The target is a bacterial transcriptional regulator of the XRE family.

Target sequence: MKDDIKYKLGRNIKIERIRKDITQEEFAEMIDMSLSYISKLEQGLTSPTALVLFKMSKALALPMEEFFKGIDL

Starting nanobody binder, numbered sequentially along the chain: QVQLQESGGGLVQAGGSLRLSCAASERIRRGTVVGWFRQAPGREREFLAQIILIGDSTYYAESVKDRTTISRDNAKNTVYLEMNNLNADDTGIYFCAARRYRFGQESFEYDYWGQGTQVTVSS

Modelled complex:
């Protein structure tokens, strides 16, 4: 149940990155994170901090709430 | 390796307008920032405008912001610069350049540069 939230968040981040036509490697460089971190995040194996979400929001030009679309509690 | 080519330069009457194009040799990744610069004879290269291709966020030099527009056409890999109300001080070589977006970076250091196009404003 809790792992579903991490998988959904990681999937939403991946979808938005792909929609912007950005590779994982490019995305990692844009927000000063490792490629390994981006890969794990998108697979739902880790959770981003609020600061990382903010960086992703700015890099993708998206409101932070878009990453949580379709995630109900 | 991206190659940039400017076009649309030439002789323009004072009070007139210019519209320059910056064409890329290959598809420009959305994580790219494209900028326009100019250089008058004997002067340092001057930043004019930039566009972040994600979300089309623009930034303009204060000296030209009220008469300048930067835009793009995704389908053609082209970024445009329009400038109105030209005067003799606008004469120079106009360059487009590209760099990667990085969070929190305010640097105008660009990685790839075009060859430039001459704009000459006559009175």
């Amino acid at each position: 149940m809790k792992d579903d939230i991490k998988y959904k968040l990681g999937r939403n981040i991946k979808i938005e990155r792909i929609r912007k036509d950005i590779t994982q490697e490019e995305f990692a460089e844009m927000i000063d994170m490792s490629l390994s971190y981006i890969s794990k995040l998108e697979q739902g194996l880790t959770s981003p901090t609020a600061l990382v979400l903010f960086k992703m929001s700015k890099a993708l030009a998206l409101p932070m709430e878009e990453f949580f679309k379709g995630i109900d509690l | 390796q991206v190659q940039l080519q400017e076009s649309g330069g030439g002789l323009v009457q004072a009070g007139g307008s210019l519209r320059l194009s910056c064409a890329a040799s290959e598809r420009i990744r959305r994580g790219t920032v494209v900028g326009w610069f100019r250089q008058a004879p004997g002067r340092e290269r001057e930043f004019l405008a930039q566009i972040i291709l994600i979300g089309d966020s623009t930034y303009y030099a204060e000296s030209v912001k009220d008469r300048t527009t930067i835009s793009r056409d995704n389908a053609k890999n082209t970024v445009y610069l329009e400038m109105n109300n030209l005067n003799a001080d606008d004469t120079g070589i106009y360059f487009c350049a590209a760099r990667r977006y990085r969070f929190g970076q305010e640097s105008f250091e660009y990685d790839y540069w075009g060859q430039g196009t001459q704009v000459t404003v006559s009175s």

All structures and effects described here were computed rather than measured, with each predicted complex judged at its binding interface.

## Variant 1: positions 54 and 100

Ile54Val + Arg100Gln was predicted to be neutral, and the starting design remained the incumbent. In CDR2, the smaller valine touched the same target residues as isoleucine: Lys20, Ile22 and Leu60. In CDR3, glutamine gave up Arg100's salt bridge to the target's Glu26 and rested against its Glu29. New contacts, from the binder's Gly31 to Glu26 and from its Arg102 to Glu29, may have offset that loss.

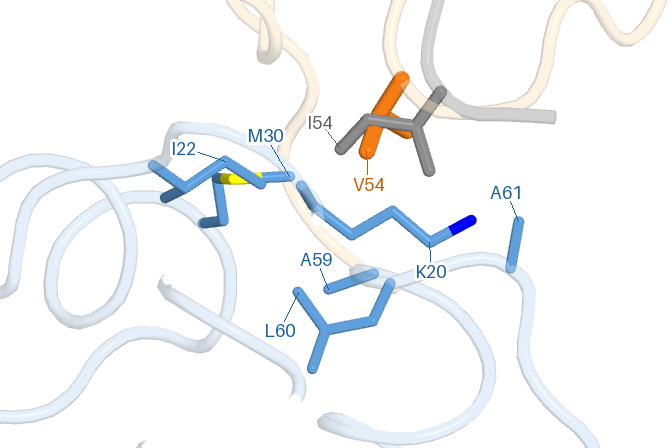
Ile54Val near the target's Lys20, Ile22 and Leu60, with the old side chain gray, the new one orange and target residues blue. These views use one predicted model apiece and draw its polar contacts as dashes; the discussion ignores those that don't recur across predictions.

## Variant 2: position 31

Gly31Leu was predicted to be deleterious and was discarded. This CDR1 glycine had only grazed the target's Ile22 and Met30. Leucine might seem suited to such nonpolar neighbors, but the complex could no longer be modelled reliably. Its branched side chain may have fitted the available space poorly.

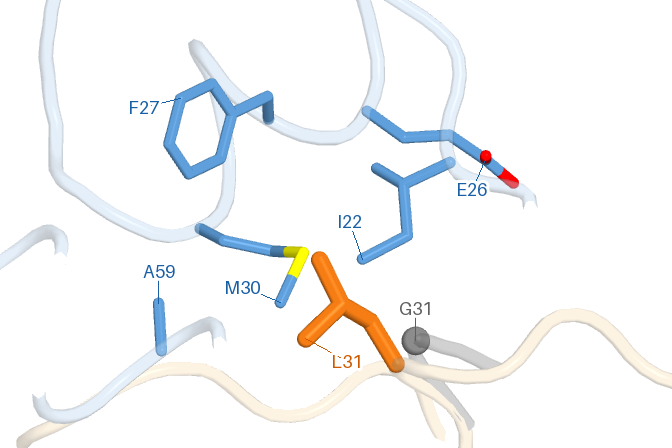
Gly31Leu overlaid on the earlier design's pose, near the target's Ile22, Glu26 and Met30.

## Variant 3: positions 101 and 102

With Tyr101Arg + Arg102Tyr, computed binding went down, and the incumbent stayed. In CDR3, Tyr101 had lain against the target's Met30 and Ala59, while Arg102 had brushed its Glu29 and Met30. The swap left the binder's placement uncertain. Moving a charge onto a nonpolar patch and away from a glutamate could have been unfavorable at both sites.

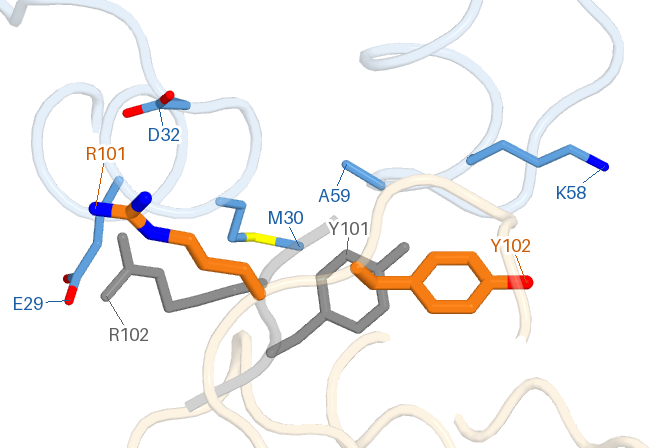
Tyr101Arg + Arg102Tyr near the target's Glu29, Met30, Lys58 and Ala59.

## Variant 4: position 110

Tyr110Phe was predicted to be beneficial and became the incumbent. The mutation removed a hydroxyl group from a CDR3 residue that had no lasting contact with the target in either form. The only new feature at the interface was the approach of the binder's Arg30 to the target's Lys20, two positive charges, so the contacts did not explain the gain.

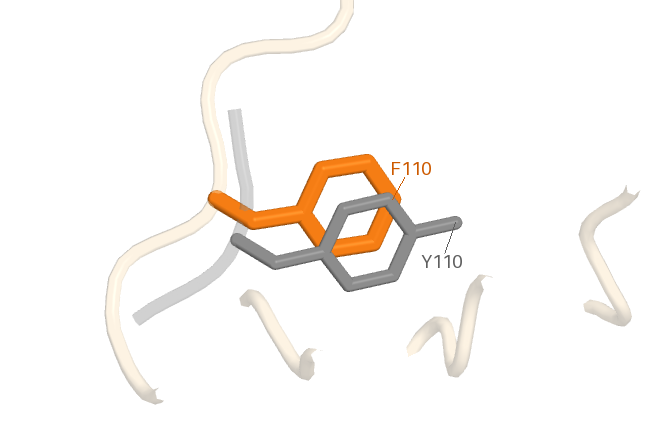
Tyr110Phe, with no target residue close enough to be drawn.

## Variant 5: positions 27, 29, 55 and 103

Arg27His + Arg29Ile + Gly55Met + Phe103Val was predicted to destabilize the complex greatly and was rejected. In CDR1, Arg27 had formed a salt bridge with the target's Asp21, and Arg29 with both Asp21 and Glu26. Gly55 in CDR2 had skimmed the target's Ala61. Phe103 in CDR3 had lain against the target's Phe54, Lys55 and Lys58, with a backbone hydrogen bond to its Met30. The variant had no dependable binding mode, plausibly because it lost two charges and an aromatic ring at once.

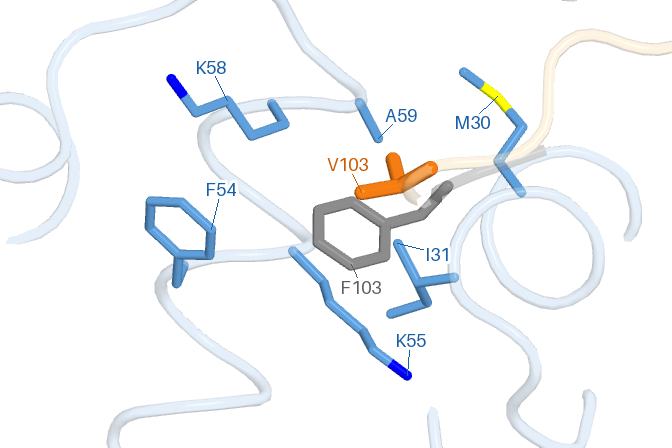
Phe103Val near the target's Met30, Phe54, Lys55 and Lys58.

## Variant 6: positions 27, 54, 102 and 103

Computed binding fell sharply with Arg27Tyr + Ile54Glu + Arg102Phe + Phe103Ile, leaving the incumbent in place. The mutations removed the charge paired with the target's Asp21, the charge near its Glu29 and the ring against its Phe54. They also put a carboxylate where isoleucine had met the target's nonpolar Ile22 and Leu60. No trustworthy arrangement emerged, and any of the four could have contributed.

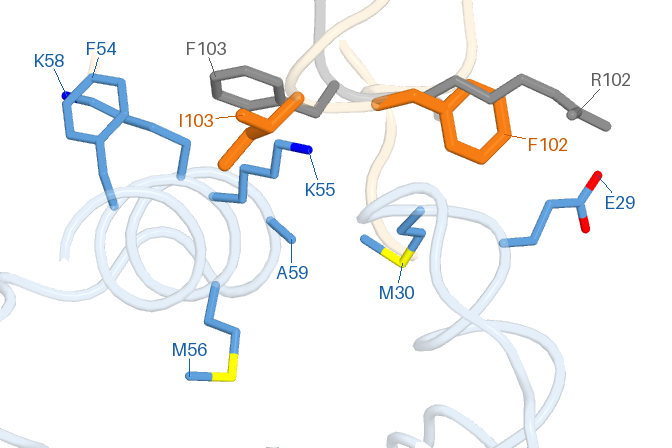
Arg102Phe + Phe103Ile near the target's Glu29, Met30, Phe54 and Lys58.

## Variant 7: positions 31 and 101

Gly31Asn + Tyr101Trp was predicted to stabilize the complex greatly, and both mutations were carried forward. Asn31 settled against the target's Glu26 and Met30, where glycine had offered almost nothing. Trp101 kept tyrosine's contacts with the target's Met30 and Ala59 and also reached its Lys58. The binder's Arg30 meanwhile shifted its packing from Lys20 to Ile22.

Fuller coverage around the target's Met30 probably helped, though the two mutations' shares could not be separated. Asparagine is shorter-reaching in nonpolar surface than leucine, and its amide may have better suited a site bordered by a glutamate.

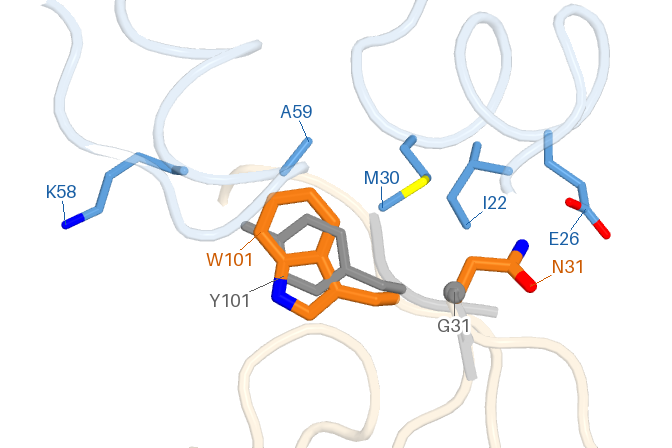
Gly31Asn + Tyr101Trp near the target's Glu26, Met30, Lys58 and Ala59.

## Variant 8: position 30

Arg30Tyr was predicted to be strongly deleterious and was not kept. The CDR1 arginine had touched the target's Ile22 while sitting near its like-charged Lys20. Tyrosine removed that repulsion and leaned on Lys20, but the binder's Asn31 lost contact with the target's Glu26, and its Ile54 with Ile22. The bulky ring appeared to unsettle its neighbors.

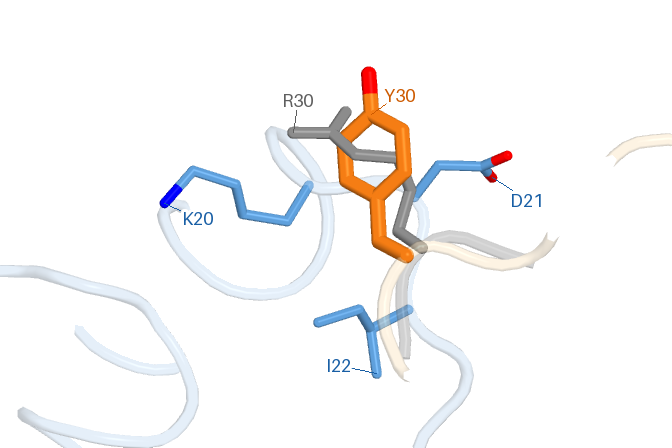
Arg30Tyr near the target's Lys20, Asp21 and Ile22.

## Variant 9: positions 29 and 55

For Arg29Leu + Gly55Met, computed binding went far down, and the incumbent stood. The binder's Arg29 had bridged the target's Asp21 and Glu26 and donated a hydrogen bond to the Asp21 backbone, none of which a leucine side chain can do. Methionine added bulk near the target's Ala61. The binder could not be placed with confidence, and either mutation may have been responsible.

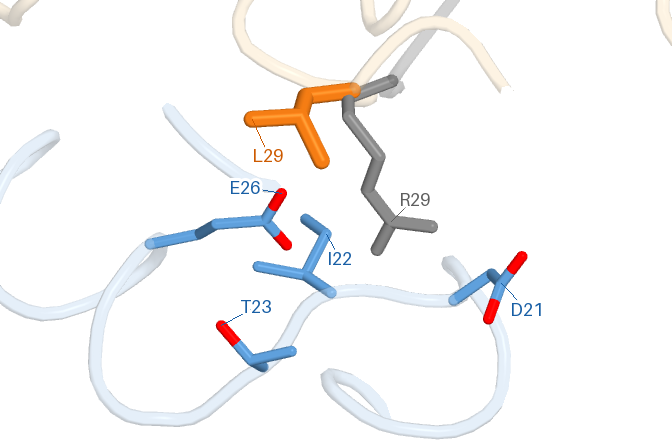
Arg29Leu near the target's Asp21, Ile22, Thr23 and Glu26.

## Variant 10: position 102

Arg102Leu was predicted to destabilize the complex severely and was dropped. In the incumbent, Arg102 had by now formed a salt bridge with the target's Glu29. Leucine kept the contact but could not pair with the charge. CDR1 also rearranged: the binder's Arg29 lost its polar bonds to Asp21 and Glu26, and its Arg27 took over some of them. The cost thus seemed to extend beyond one ion pair.

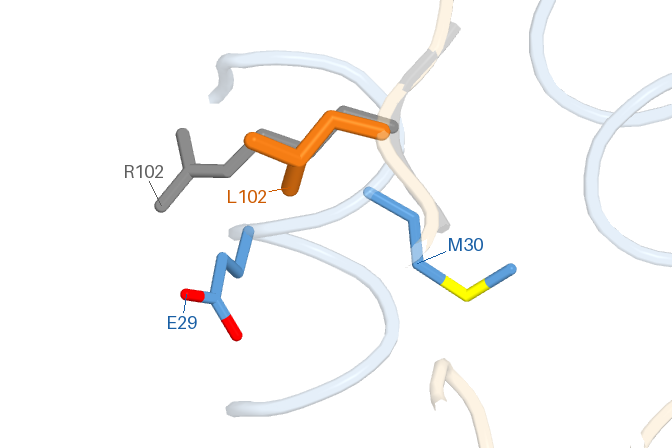
Arg102Leu near the target's Glu29 and Met30.

## Variant 11: positions 28, 52, 54 and 108

Ile28Leu + Ile52Arg + Ile54Leu + Phe108Asp was predicted to be beneficial, and all four mutations entered the incumbent. Ile52 in CDR2 had made no steady contact, whereas arginine donated hydrogen bonds to the backbone of the target's Lys58 and Ala59. These lie near a helix end, where exposed carbonyls suit a positive donor.

Leu54 held on to the target's Lys20 and Leu60 but not Ile22, and binder positions 28 and 108 stayed out of regular contact. The binder's Arg30 left Lys20 and Ile22, and its Arg100 gained packing against the target's Glu29. The new hydrogen bonds were an attractive explanation, although Ile52Arg was not tested alone.

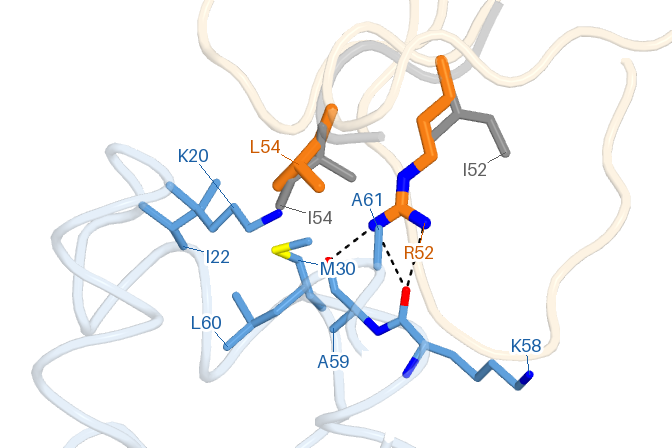
Ile52Arg + Ile54Leu near the target's Lys20, Lys58, Ala59 and Leu60.

## Variant 12: positions 27, 30, 31 and 54

Arg27Trp + Arg30Ser + Asn31Lys + Leu54Gly was predicted to be highly deleterious and was set aside. Both arginines had engaged the target's Asp21, Asn31 had met its Glu26 and Met30, and Leu54 its Lys20 and Leu60. With all four replaced, the model gave no credible complex. Losing a salt bridge and a nonpolar side chain together may have been too much.

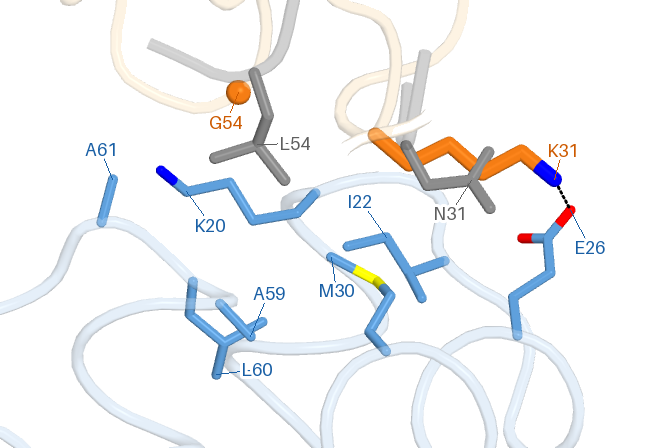
Asn31Lys + Leu54Gly near the target's Lys20, Glu26, Met30 and Leu60.

## Variant 13: positions 31 and 54

Asn31Pro + Leu54Ala sent computed binding steeply down, so the incumbent was retained. Proline still touched the target's Glu26 and Met30, though it lacks hydrogen-bond donors and restricts the backbone. Alanine fell short of the target's Lys20 and Leu60 and only brushed Ala59 and Ala61. That lost packing was the clearest change, but proline may have shared the cost.

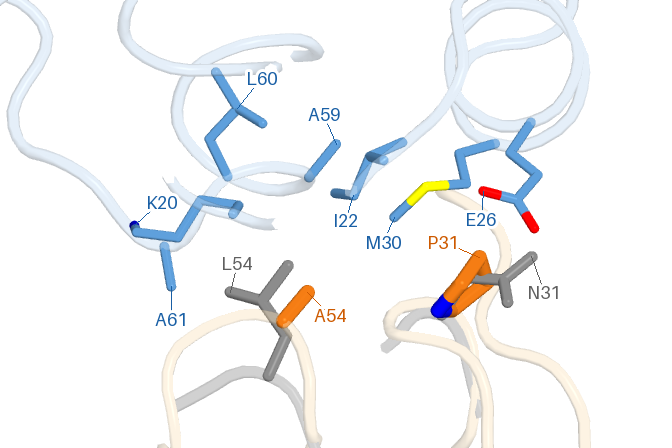
Asn31Pro + Leu54Ala near the target's Lys20, Glu26, Met30 and Leu60.

## Variant 14: positions 100 and 102

Arg100Pro + Arg102Tyr was predicted to destabilize the complex markedly and was rejected. Both arginines had formed salt bridges with the target's Glu29. Pro100 made no lasting contact, and Tyr102 merely rested against the glutamate. As with Arg102Leu, proximity seemed a poor substitute for charge pairing, and proline may also have distorted CDR3.

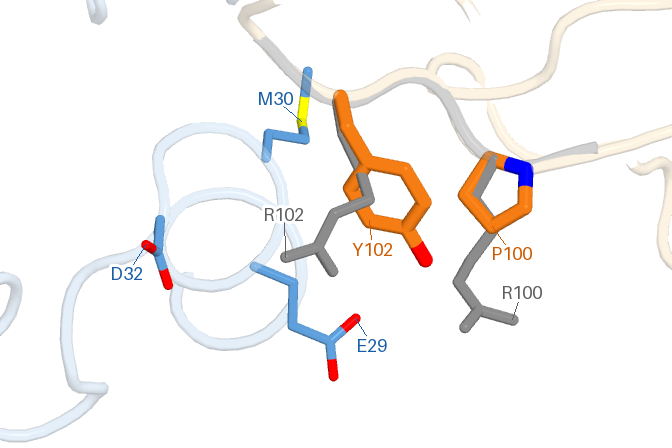
Arg100Pro + Arg102Tyr near the target's Glu29, Met30 and Asp32.

## Variant 15: positions 29 and 52

A large drop in computed binding followed Arg29Lys + Arg52Leu, and neither mutation was kept. Lysine preserved the charge but only touched the target's Glu26, without arginine's salt bridges or its hydrogen bond to Asp21. Leu52 lost the bonds to the backbone of the target's Lys58 and Ala59. The binder's Asn31, Leu54 and Trp101 each shed a contact too, which new interactions from its Arg30 apparently could not offset.

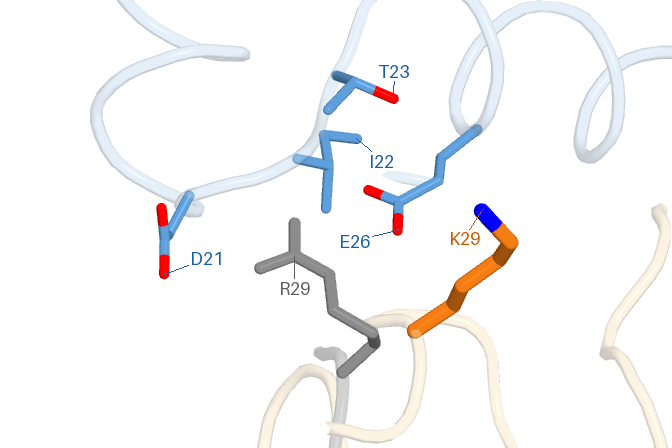
Arg29Lys near the target's Asp21, Thr23 and Glu26.

## Variant 16: position 30

Arg30Pro was predicted to be neutral, and the incumbent was unchanged. Arginine had been lying against the target's Asp21 without a salt bridge. Proline kept that contact and added one with the target's Ile22. The charge therefore seemed dispensable here, and the compact ring was accommodated where tyrosine had earlier been costly.

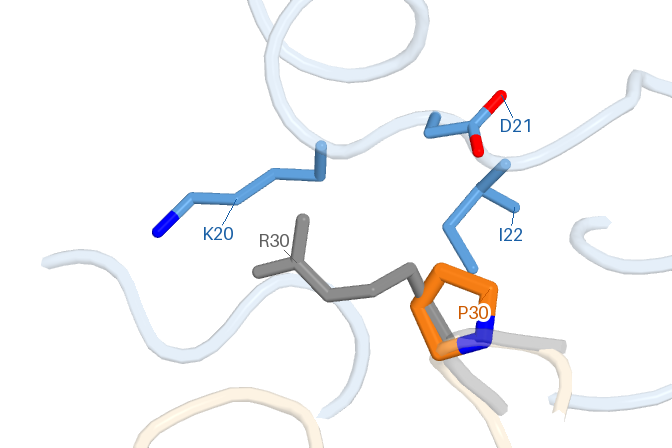
Arg30Pro near the target's Lys20, Asp21 and Ile22.

## Variant 17: position 29

Arg29Pro was predicted to be deleterious and was not adopted. Proline only skimmed the target's Glu26, giving up both salt bridges and the hydrogen bond to the Asp21 backbone. The binder's Asn31 also lost Glu26, while its Arg30 gained a hydrogen bond to the backbone of the target's Lys20. This single mutation supported the inference that Arg29's polar network mattered.

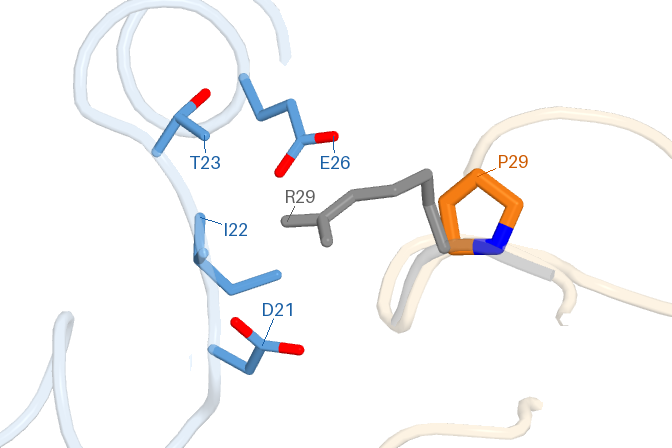
Arg29Pro near the target's Asp21, Thr23 and Glu26.

## What the predictions favored

The best design was variant 11, carrying Ile28Leu + Gly31Asn + Ile52Arg + Ile54Leu + Tyr101Trp + Phe108Asp + Tyr110Phe. Its interface was modelled with confidence, and its predicted binding was far better than the starting design's.

Final sequence: QVQLQESGGGLVQAGGSLRLSCAASERLRRNTVVGWFRQAPGREREFLAQIRLLGDSTYYAESVKDRTTISRDNAKNTVYLEMNNLNADDTGIYFCAARRWRFGQESDEFDYWGQGTQVTVSS

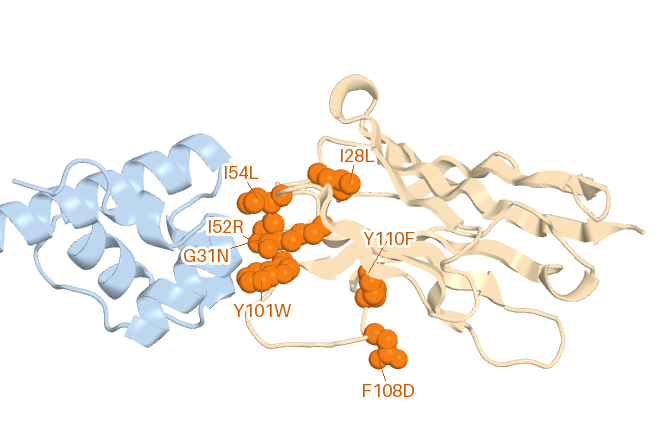
The whole final complex, with the target pale blue, the binder pale orange and side chains that differ from the start as orange spheres.

The predictions favored arginines facing the target's acidic residues: the binder's Arg27 at Asp21, Arg29 between Asp21 and Glu26, and Arg100 and Arg102 at Glu29. Single mutations supported Arg29 and Arg102 most directly, whereas position 100 had tolerated glutamine in an early pair. The binder's Arg52 added hydrogen bonds to the backbone of the target's Lys58 and Ala59.

Beside these polar contacts, the models favored aromatic packing, with the binder's Trp101 over the target's Met30, Lys58 and Ala59, and its Phe103 against Phe54, Lys55 and Lys58. Binder position 54 suited a branched aliphatic side chain reaching Lys20 and Leu60, and position 31 a small polar asparagine beside Glu26 and Met30.

The predictions argued against removing the charge at binder positions 29 or 102, and against leucine at 31 or tyrosine at 30. Less certainly, because these came only in combinations, they disfavored replacing Arg27, Arg52 or Phe103, using lysine at 29, and putting a tiny or acidic residue at 54.